Target, an inorganic diphosphatase from Bacilli: MSRLINVTIDRPIGYKNEQGTVYPINYGHVKNIIAGDGEEQDAYVISNTVNGPIESFEGVLIAIVKRHDDNETKWIISAPGETYTTEELSDKVHFIEQYFDTSIYLVD

Starting nanobody, numbered sequentially: QVQLQESGGGLVQAGGSLRLSCAASGRSLSRYAVGWFRQAPGKEREFVAAITKIRGRTYDADSVKGRFAISRDNAKNTVYLQMNSLKPEDTAVYYCAADINSSAARYPGLYDYWGQGTQVTVSS

Here is the predicted structure of the unmutated complex.
């Protein structure tokens, strides 16, 4: 049984930055940063229970996005009981991750 | 919404130094990664340096390693780029940019907020 994780949304679905990048999924951070440099843990929210912008999400860690070229990781948080292939997750985060050398690892 | 204003640019002889400032208003920069980018005439915008939000970990482009240093003063809501041992090839407009998620450190298209730029010209 996976522990529940709270994501605070910083960029909701539909957010568009000054450079024209649009967020098609909710993106934010998790408090209580993993050891090391002390950065807040960034997270994508990917769930069939979420179709639009939200302010927060409670869910479980289902995958880790590892960036080889800038040594960062991102979490993917979903509702309990949801499963995805790495290809499905890759497509959903492509809008950002296309710019990085990225691997996605599912979490049991 | 954060607004960014660069300052400190100018004309300097090769081998000289400048310090650029990126002052923010509207919101605190303490929650943002801040990057410096530069663009010379006829060239694409190039990453220079970035500093992460909480612990202030820094990243530098190879072309400026050992010569430029990025730093943050959260009390003044300002990020600095100290530029030493300047070369003519450092001539460019320098921009600061802020990104709430450090995932955009090297890629300008992912930064949320940008300043207007400050010109640095290095004469031989």
């Amino acid at each position: 049984m996976s522990r529940l994780i709270n994501v605070t949304i910083d960029r909701p679905i539909g957010y568009k930055n000054e450079q024209g990048t649009v967020y098609p999924i909710n993106y934010g951070h998790v408090k209580n940063i993993i050891a090391g440099d002390g950065e807040e843990q960034d997270a994508y929210v990917i769930s069939n229970t979420v179709n639009g912008p939200i302010e927060s999400f409670e869910g479980v860690l289902i995958a880790i996005v590892k960036r080889h070229d800038d040594n960062e990781t991102k979490w993917i948080i979903s509702a309990p009981g949801e499963t995805y292939t790495t290809e499905e997750l890759s497509d959903k985060v492509h809008f950002i991750e296309q710019y990085f050398d990225t691997s996605i690892y599912l979490v049991d | 919404q954060v607004q960014l204003q660069e300052s400190g640019g100018g004309l300097v002889q090769a081998g000289g130094s400048l310090r650029l400032s990126c002052a923010a208003s509207g919101r605190s920069l303490s929650r943002y990664a801040v990057g410096w980018f530069r663009q010379a005439p006829g060239k694409e915008r190039e990453f220079v340096a970035a500093i992460t939000k909480i612990r202030g970990r820094t990243y530098d482009a190879d072309s400026v390693k050992g010569r430029f240093a990025i730093s943050r003063d959260n009390a003044k809501n300002t990020v600095y780029l100290q530029m030493n041992s300047l070369k003519p090839e450092d001539t460019a407009v320098y921009y600061c940019a802020a990104d709430i998620n450090s995932s955009a450190a090297r890629y300008p298209g992912l930064y949320d907020y940008w300043g207007q730029g400050t010109q640095v010209t290095v004469s031989s």

All structures and binding effects below were computed, and none was measured in a laboratory.

## Candidate 1: S102G

S102G in CDR3 underperformed the starting nanobody in silico. Ser102 had hydrogen-bonded to target Glu72, which glycine has no side chain to do. The complex could not be modelled reliably, so the cause stayed uncertain.

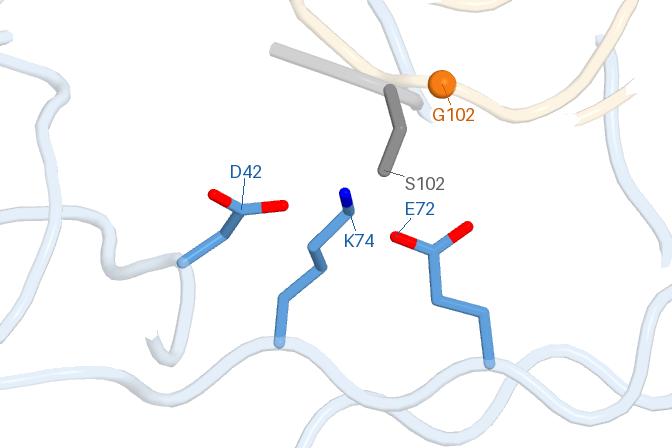
S102G near target Asp42, Glu72 and Lys74, with the old side chain gray, the new one orange and target residues blue. These views use one predicted model apiece and draw its polar contacts as dashes; a bond that most other predictions lack is treated as absent in the text.

## Candidate 2: S103F

With S103F in CDR3, predicted affinity fell. The backbone of Ser103 had hydrogen-bonded to target Arg67. A bulky ring may fit poorly in these charged surroundings, but no dependable structure emerged to show it.

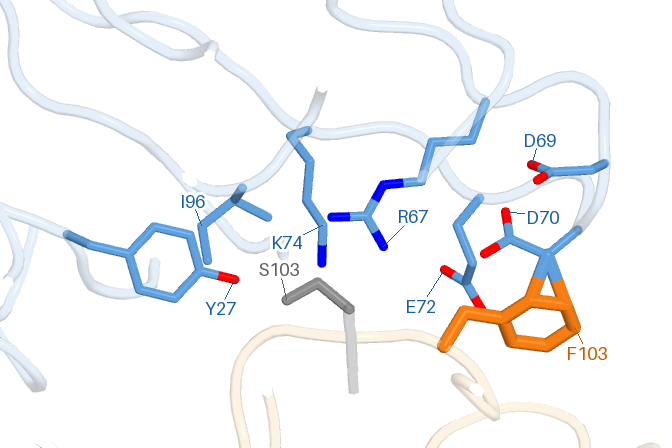
S103F with nearby target residues, including Arg67, Glu72 and Lys74.

## Candidate 3: R55S+G109P

Predicted affinity rose sharply with R55S+G109P, which became the parent. In CDR2, Ser55 kept arginine's contact with target Gly38 and added backbone and side-chain hydrogen bonds to target Glu39. In CDR3, Pro109 kept glycine's backbone hydrogen bonds to target Asn17 and Thr21, and its ring, which may also stiffen the loop, rested against target Tyr99. Binder Asn101, Ser102 and Trp114 gained contacts with target Arg11, Glu39 and Glu18, respectively. This candidate alone could not apportion the credit.

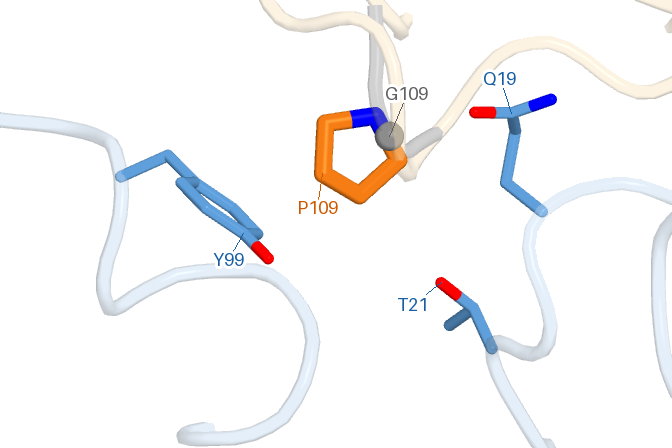
G109P beside target Gln19, Thr21 and Tyr99.

## Candidate 4: N101M

N101M in CDR3 underperformed the parent by a wide margin in silico. Asn101 had hydrogen-bonded to target Asp10 and Arg11 and lain against Asp10 and Tyr27; methionine kept only the Tyr27 contact. Binder Ile100 also lost touch with Asp10. Despite new polar contacts elsewhere, this charged patch seemed to need the amide, which both donates and accepts hydrogen bonds.

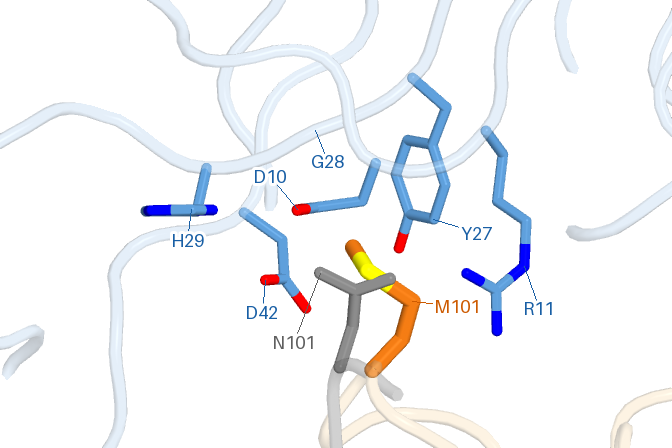
N101M among target residues including Asp10, Arg11 and Tyr27.

## Candidate 5: L110V

L110V in CDR3 lowered predicted affinity. Leu110 had nestled against a hydrophobic patch formed by target Ile96, Tyr99 and Phe100. Valine lost Tyr99, suggesting that its shorter, β-branched side chain covered the patch less well.

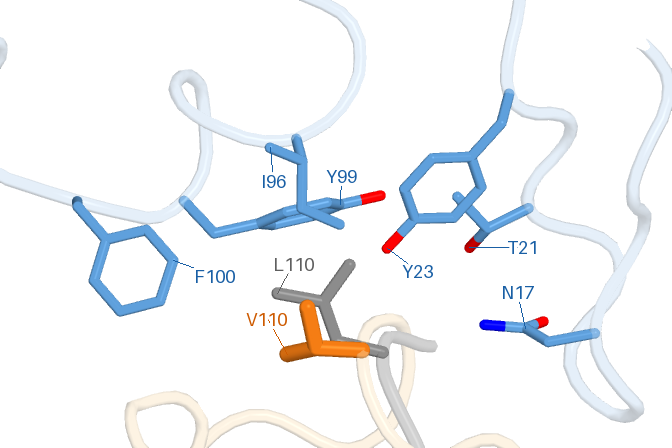
L110V facing target Ile96, Tyr99 and Phe100.

## Candidate 6: S55N+D112I

For S55N+D112I, predicted affinity dropped steeply. Ser55 had hydrogen-bonded to target Glu39, while Asp112 in CDR3 had formed a salt bridge with target Arg11 and a hydrogen bond with Tyr15. Isoleucine can supply neither of aspartate's side-chain bonds, but the placement was uncertain and neither substitution could be blamed alone.

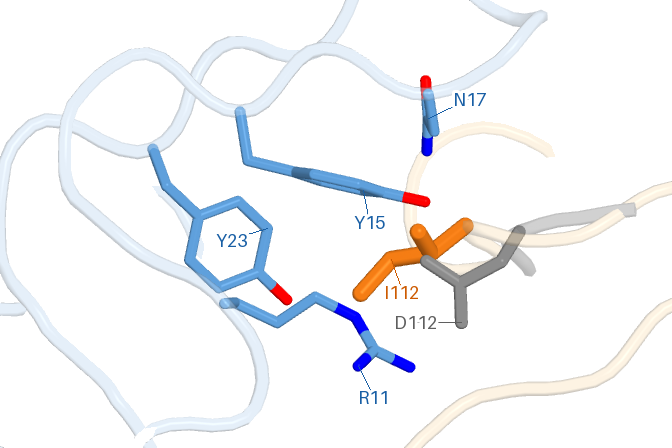
D112I near target Arg11, Tyr15, Asn17 and Tyr23.

## Candidate 7: Y113G

Y113G in CDR3 badly underperformed the parent in silico. Both tyrosine and glycine only grazed target Glu18, so the contacts did not explain the result. The tyrosine may have supported the loop's shape.

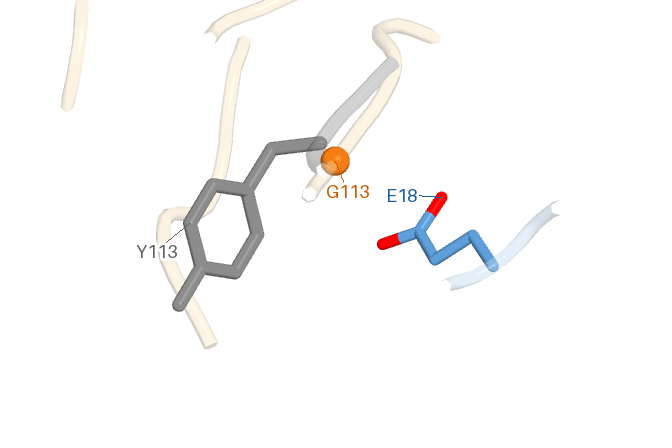
Y113G beside target Glu18.

## Candidate 8: Y107V

Y107V in CDR3 outperformed the parent in silico and replaced it, joining R55S+G109P. Tyr107 had lain against target Tyr99 and Phe100 and hydrogen-bonded to the Tyr99 backbone. Valine gave up that bond but still touched both rings. A compact hydrophobic group may have fitted more easily, though no new contact accounted for the gain.

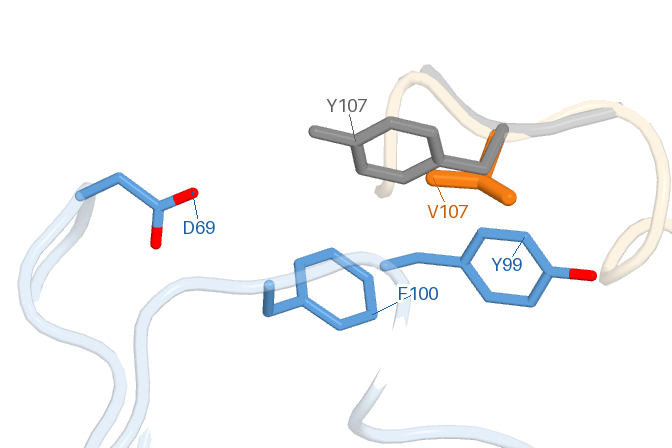
Y107V near target Asp69, Tyr99 and Phe100.

## Candidate 9: P109S+Y111F

Predicted affinity declined with P109S+Y111F, both in CDR3. Ser109 retained the backbone bonds to target Asn17 and Thr21 but exchanged proline's packing against target Tyr99 for a hydrogen bond. Binder residue 111 remained marginal to target Asn17 and Gln19, and binder Asn101 lost its packing against target Asp10. Losing the proline ring was a plausible cause, though it was not isolated.

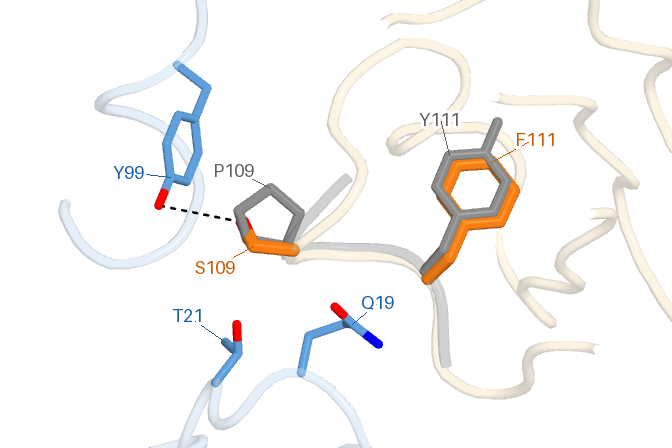
P109S+Y111F with target Gln19, Thr21 and Tyr99.

## Candidate 10: S55R

The reversion S55R underperformed in silico. Arginine kept the contact with target Gly38 and the backbone bond to Glu39 but lacked serine's side-chain bond. Binder Arg57 also lost its hydrogen bond to the target Asp37 backbone, and binder Asn101 its packing against target Asp10. Serine thus mattered in its own right, apparently suiting this acidic loop better than a long, positive side chain.

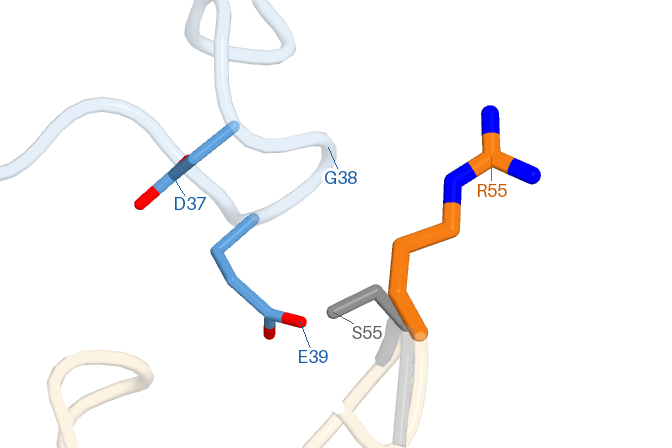
S55R against target Asp37, Gly38 and Glu39.

## Candidate 11: L110I

L110I caused a large fall in predicted affinity. Isoleucine still touched target Ile96 and Phe100 and gained a backbone hydrogen bond to target Arg11, but, like valine, it lost Tyr99. Binder Ser102 also lost its bond to target Glu39. Since isoleucine and leucine are the same size, the position of the branch probably mattered.

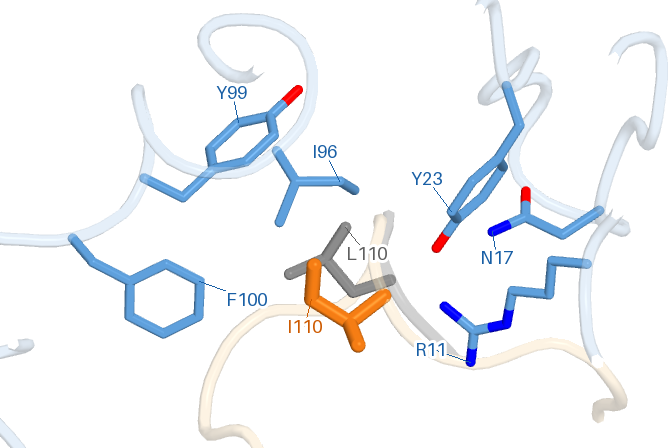
L110I among target residues including Arg11, Ile96, Tyr99 and Phe100.

## Candidate 12: K53Y+I100W

K53Y+I100W strongly underperformed the parent in silico. In CDR2, Tyr53 kept the backbone bond to target Glu39 but lost lysine's salt bridge to Glu40, which binder Arg31 now engaged. In CDR3, Trp100 still touched target Asp10 but traded isoleucine's packing against Arg11 for a backbone hydrogen bond. Binder Asn101 lost its bond to target Arg11 and its contact with Tyr27, and binder Ser102 bonded to target Glu72 instead of Glu39. Lost charge, added bulk or both could have been responsible.

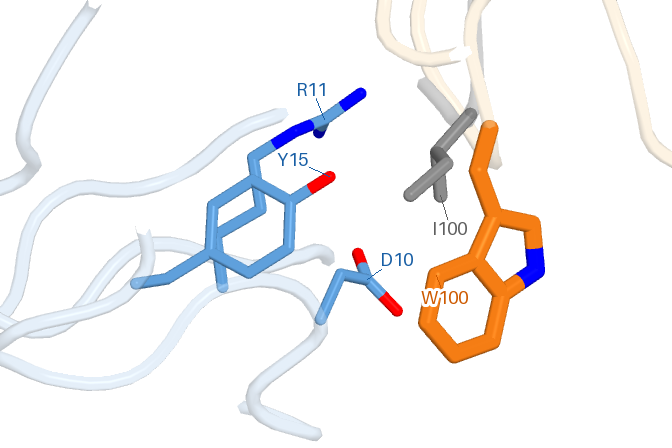
I100W near target Asp10, Arg11 and Tyr15.

## Candidate 13: I54V+D112Y

With I54V+D112Y, predicted affinity fell markedly. Ile54 in CDR2 had lain against target Glu39 and Glu40, and Asp112 had bonded to target Arg11, Tyr15 and the Glu18 backbone. The model found no trustworthy arrangement. As in candidate 6, removal of the aspartate's charge was a suspect, but it again came with another substitution.

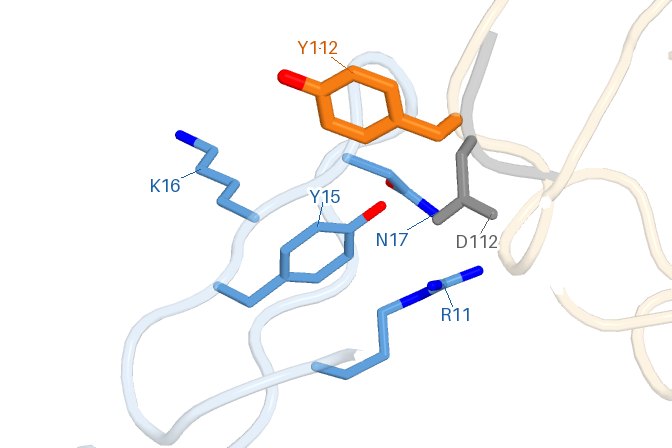
D112Y near target Arg11, Tyr15, Lys16 and Asn17.

## Candidate 14: T52L+D99P

T52L+D99P reduced predicted affinity. In CDR2, Leu52 still touched target Glu39 but lacked threonine's hydrogen bond to it. In CDR3, Pro99 lost aspartate's salt bridge and only brushed target Arg11. Binder Arg57 lost its bond to target Asp37, and binder Asn101 its bond to target Arg11 and contact with Tyr27. The missing hydroxyl or a proline-induced shift in the loop might have contributed.

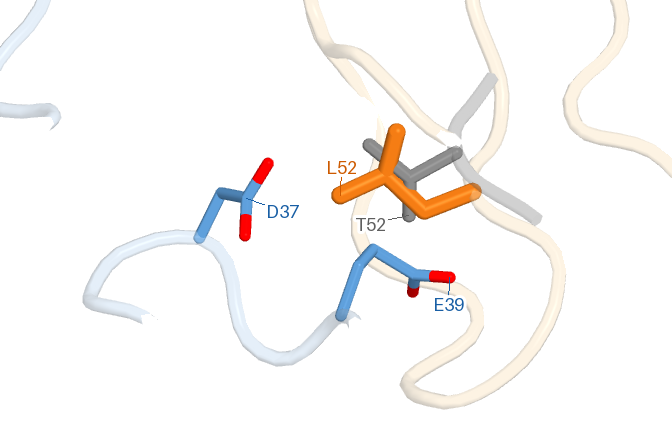
T52L beside target Asp37 and Glu39.

## Candidate 15: L110N

L110N underperformed the parent severely in silico. It put a polar amide where leucine had covered target Ile96, Tyr99 and Phe100. That likely suited the hydrophobic patch poorly, although the structure was too uncertain to inspect.

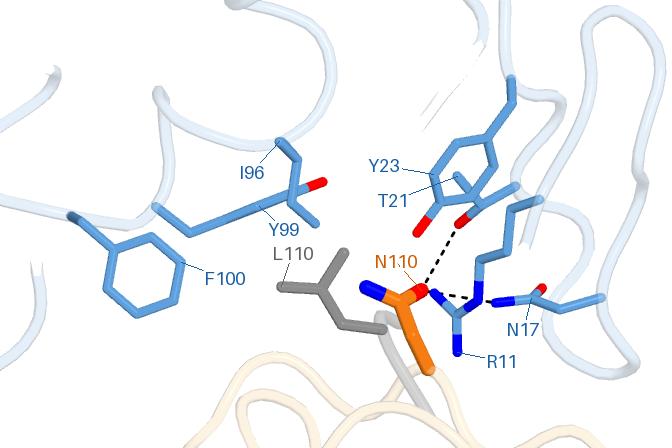
L110N with surrounding target residues, including Ile96, Tyr99 and Phe100.

## Candidate 16: T52I+Y111N

A steep fall in predicted affinity followed T52I+Y111N. Ile52 touched target Glu39 without threonine's hydrogen bond, while Asn111, like tyrosine, only skimmed target Asn17 and Gln19. Binder Lys53 lost its bonds to target Glu39 and Glu40, and binder Ile54 its contact with Glu40, despite new hydrogen bonds in CDR3. A loosened CDR2 was a plausible cause, but the loss of Tyr111 could also have mattered.

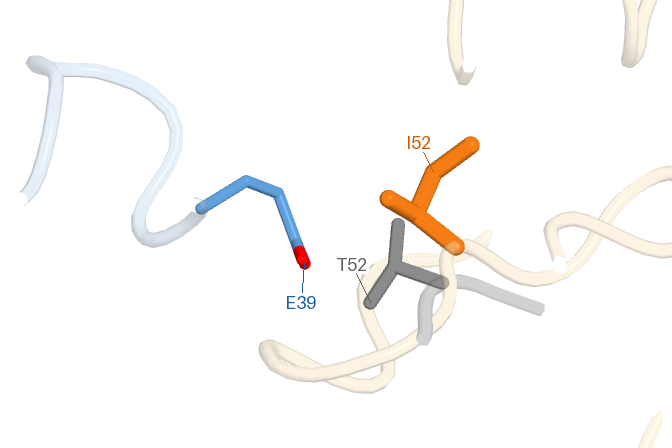
T52I beside target Glu39.

## Candidate 17: D99L

D99L left predicted affinity essentially unchanged, and the parent was retained. Binder Leu99 lost aspartate's salt bridge and made only glancing contact with target Arg11. That bridge appeared dispensable, perhaps because binder Asp112 also paired with Arg11, and its loss alone was unlikely to explain candidate 14.

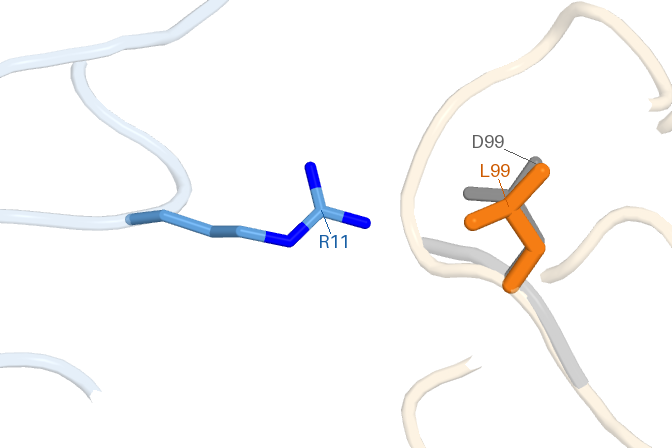
D99L beside target Arg11.

## Final design

The best design was candidate 8, carrying R55S+Y107V+G109P. It far outperformed the starting nanobody in silico, with a confidently modelled interface.

Final sequence: QVQLQESGGGLVQAGGSLRLSCAASGRSLSRYAVGWFRQAPGKEREFVAAITKISGRTYDADSVKGRFAISRDNAKNTVYLQMNSLKPEDTAVYYCAADINSSAARVPPLYDYWGQGTQVTVSS

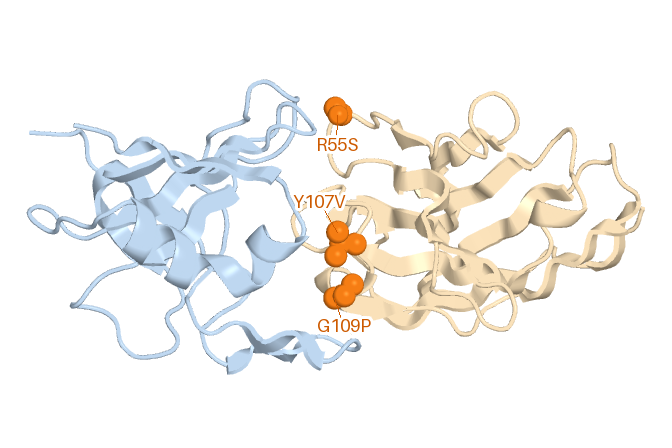
The final complex, with the target pale blue, the binder pale orange and side chains that differ from the start as orange spheres.

## What this target wants

At the target's hydrophobic patch of Ile96, Tyr99 and Phe100, the predictions favored leucine at binder position 110 and compact valine at 107. They also supported Pro109, which touched target Tyr99 while its backbone bonded to Asn17 and Thr21, though it was never changed alone.

At the target's acidic loop from Asp37 to Glu40, they favored a small hydroxyl side chain at binder position 55. Binder Thr52, Lys53 and Ile54 supplied a further hydroxyl, a positive charge and packing, but were only tested in paired substitutions. Around target Asp10, Arg11 and Tyr15, the predictions favored the amide of binder Asn101 and, less certainly, the charge of binder Asp112, whereas binder position 99 tolerated leucine.

Within the binder, they argued against β-branched or polar residues at 110, methionine at 101, arginine at 55, phenylalanine at 103 and glycine at 102 or 113. Contacts alone were an imperfect guide: Tyr113 hardly met the target yet was costly to remove, while the Asp99 salt bridge could go with little predicted effect.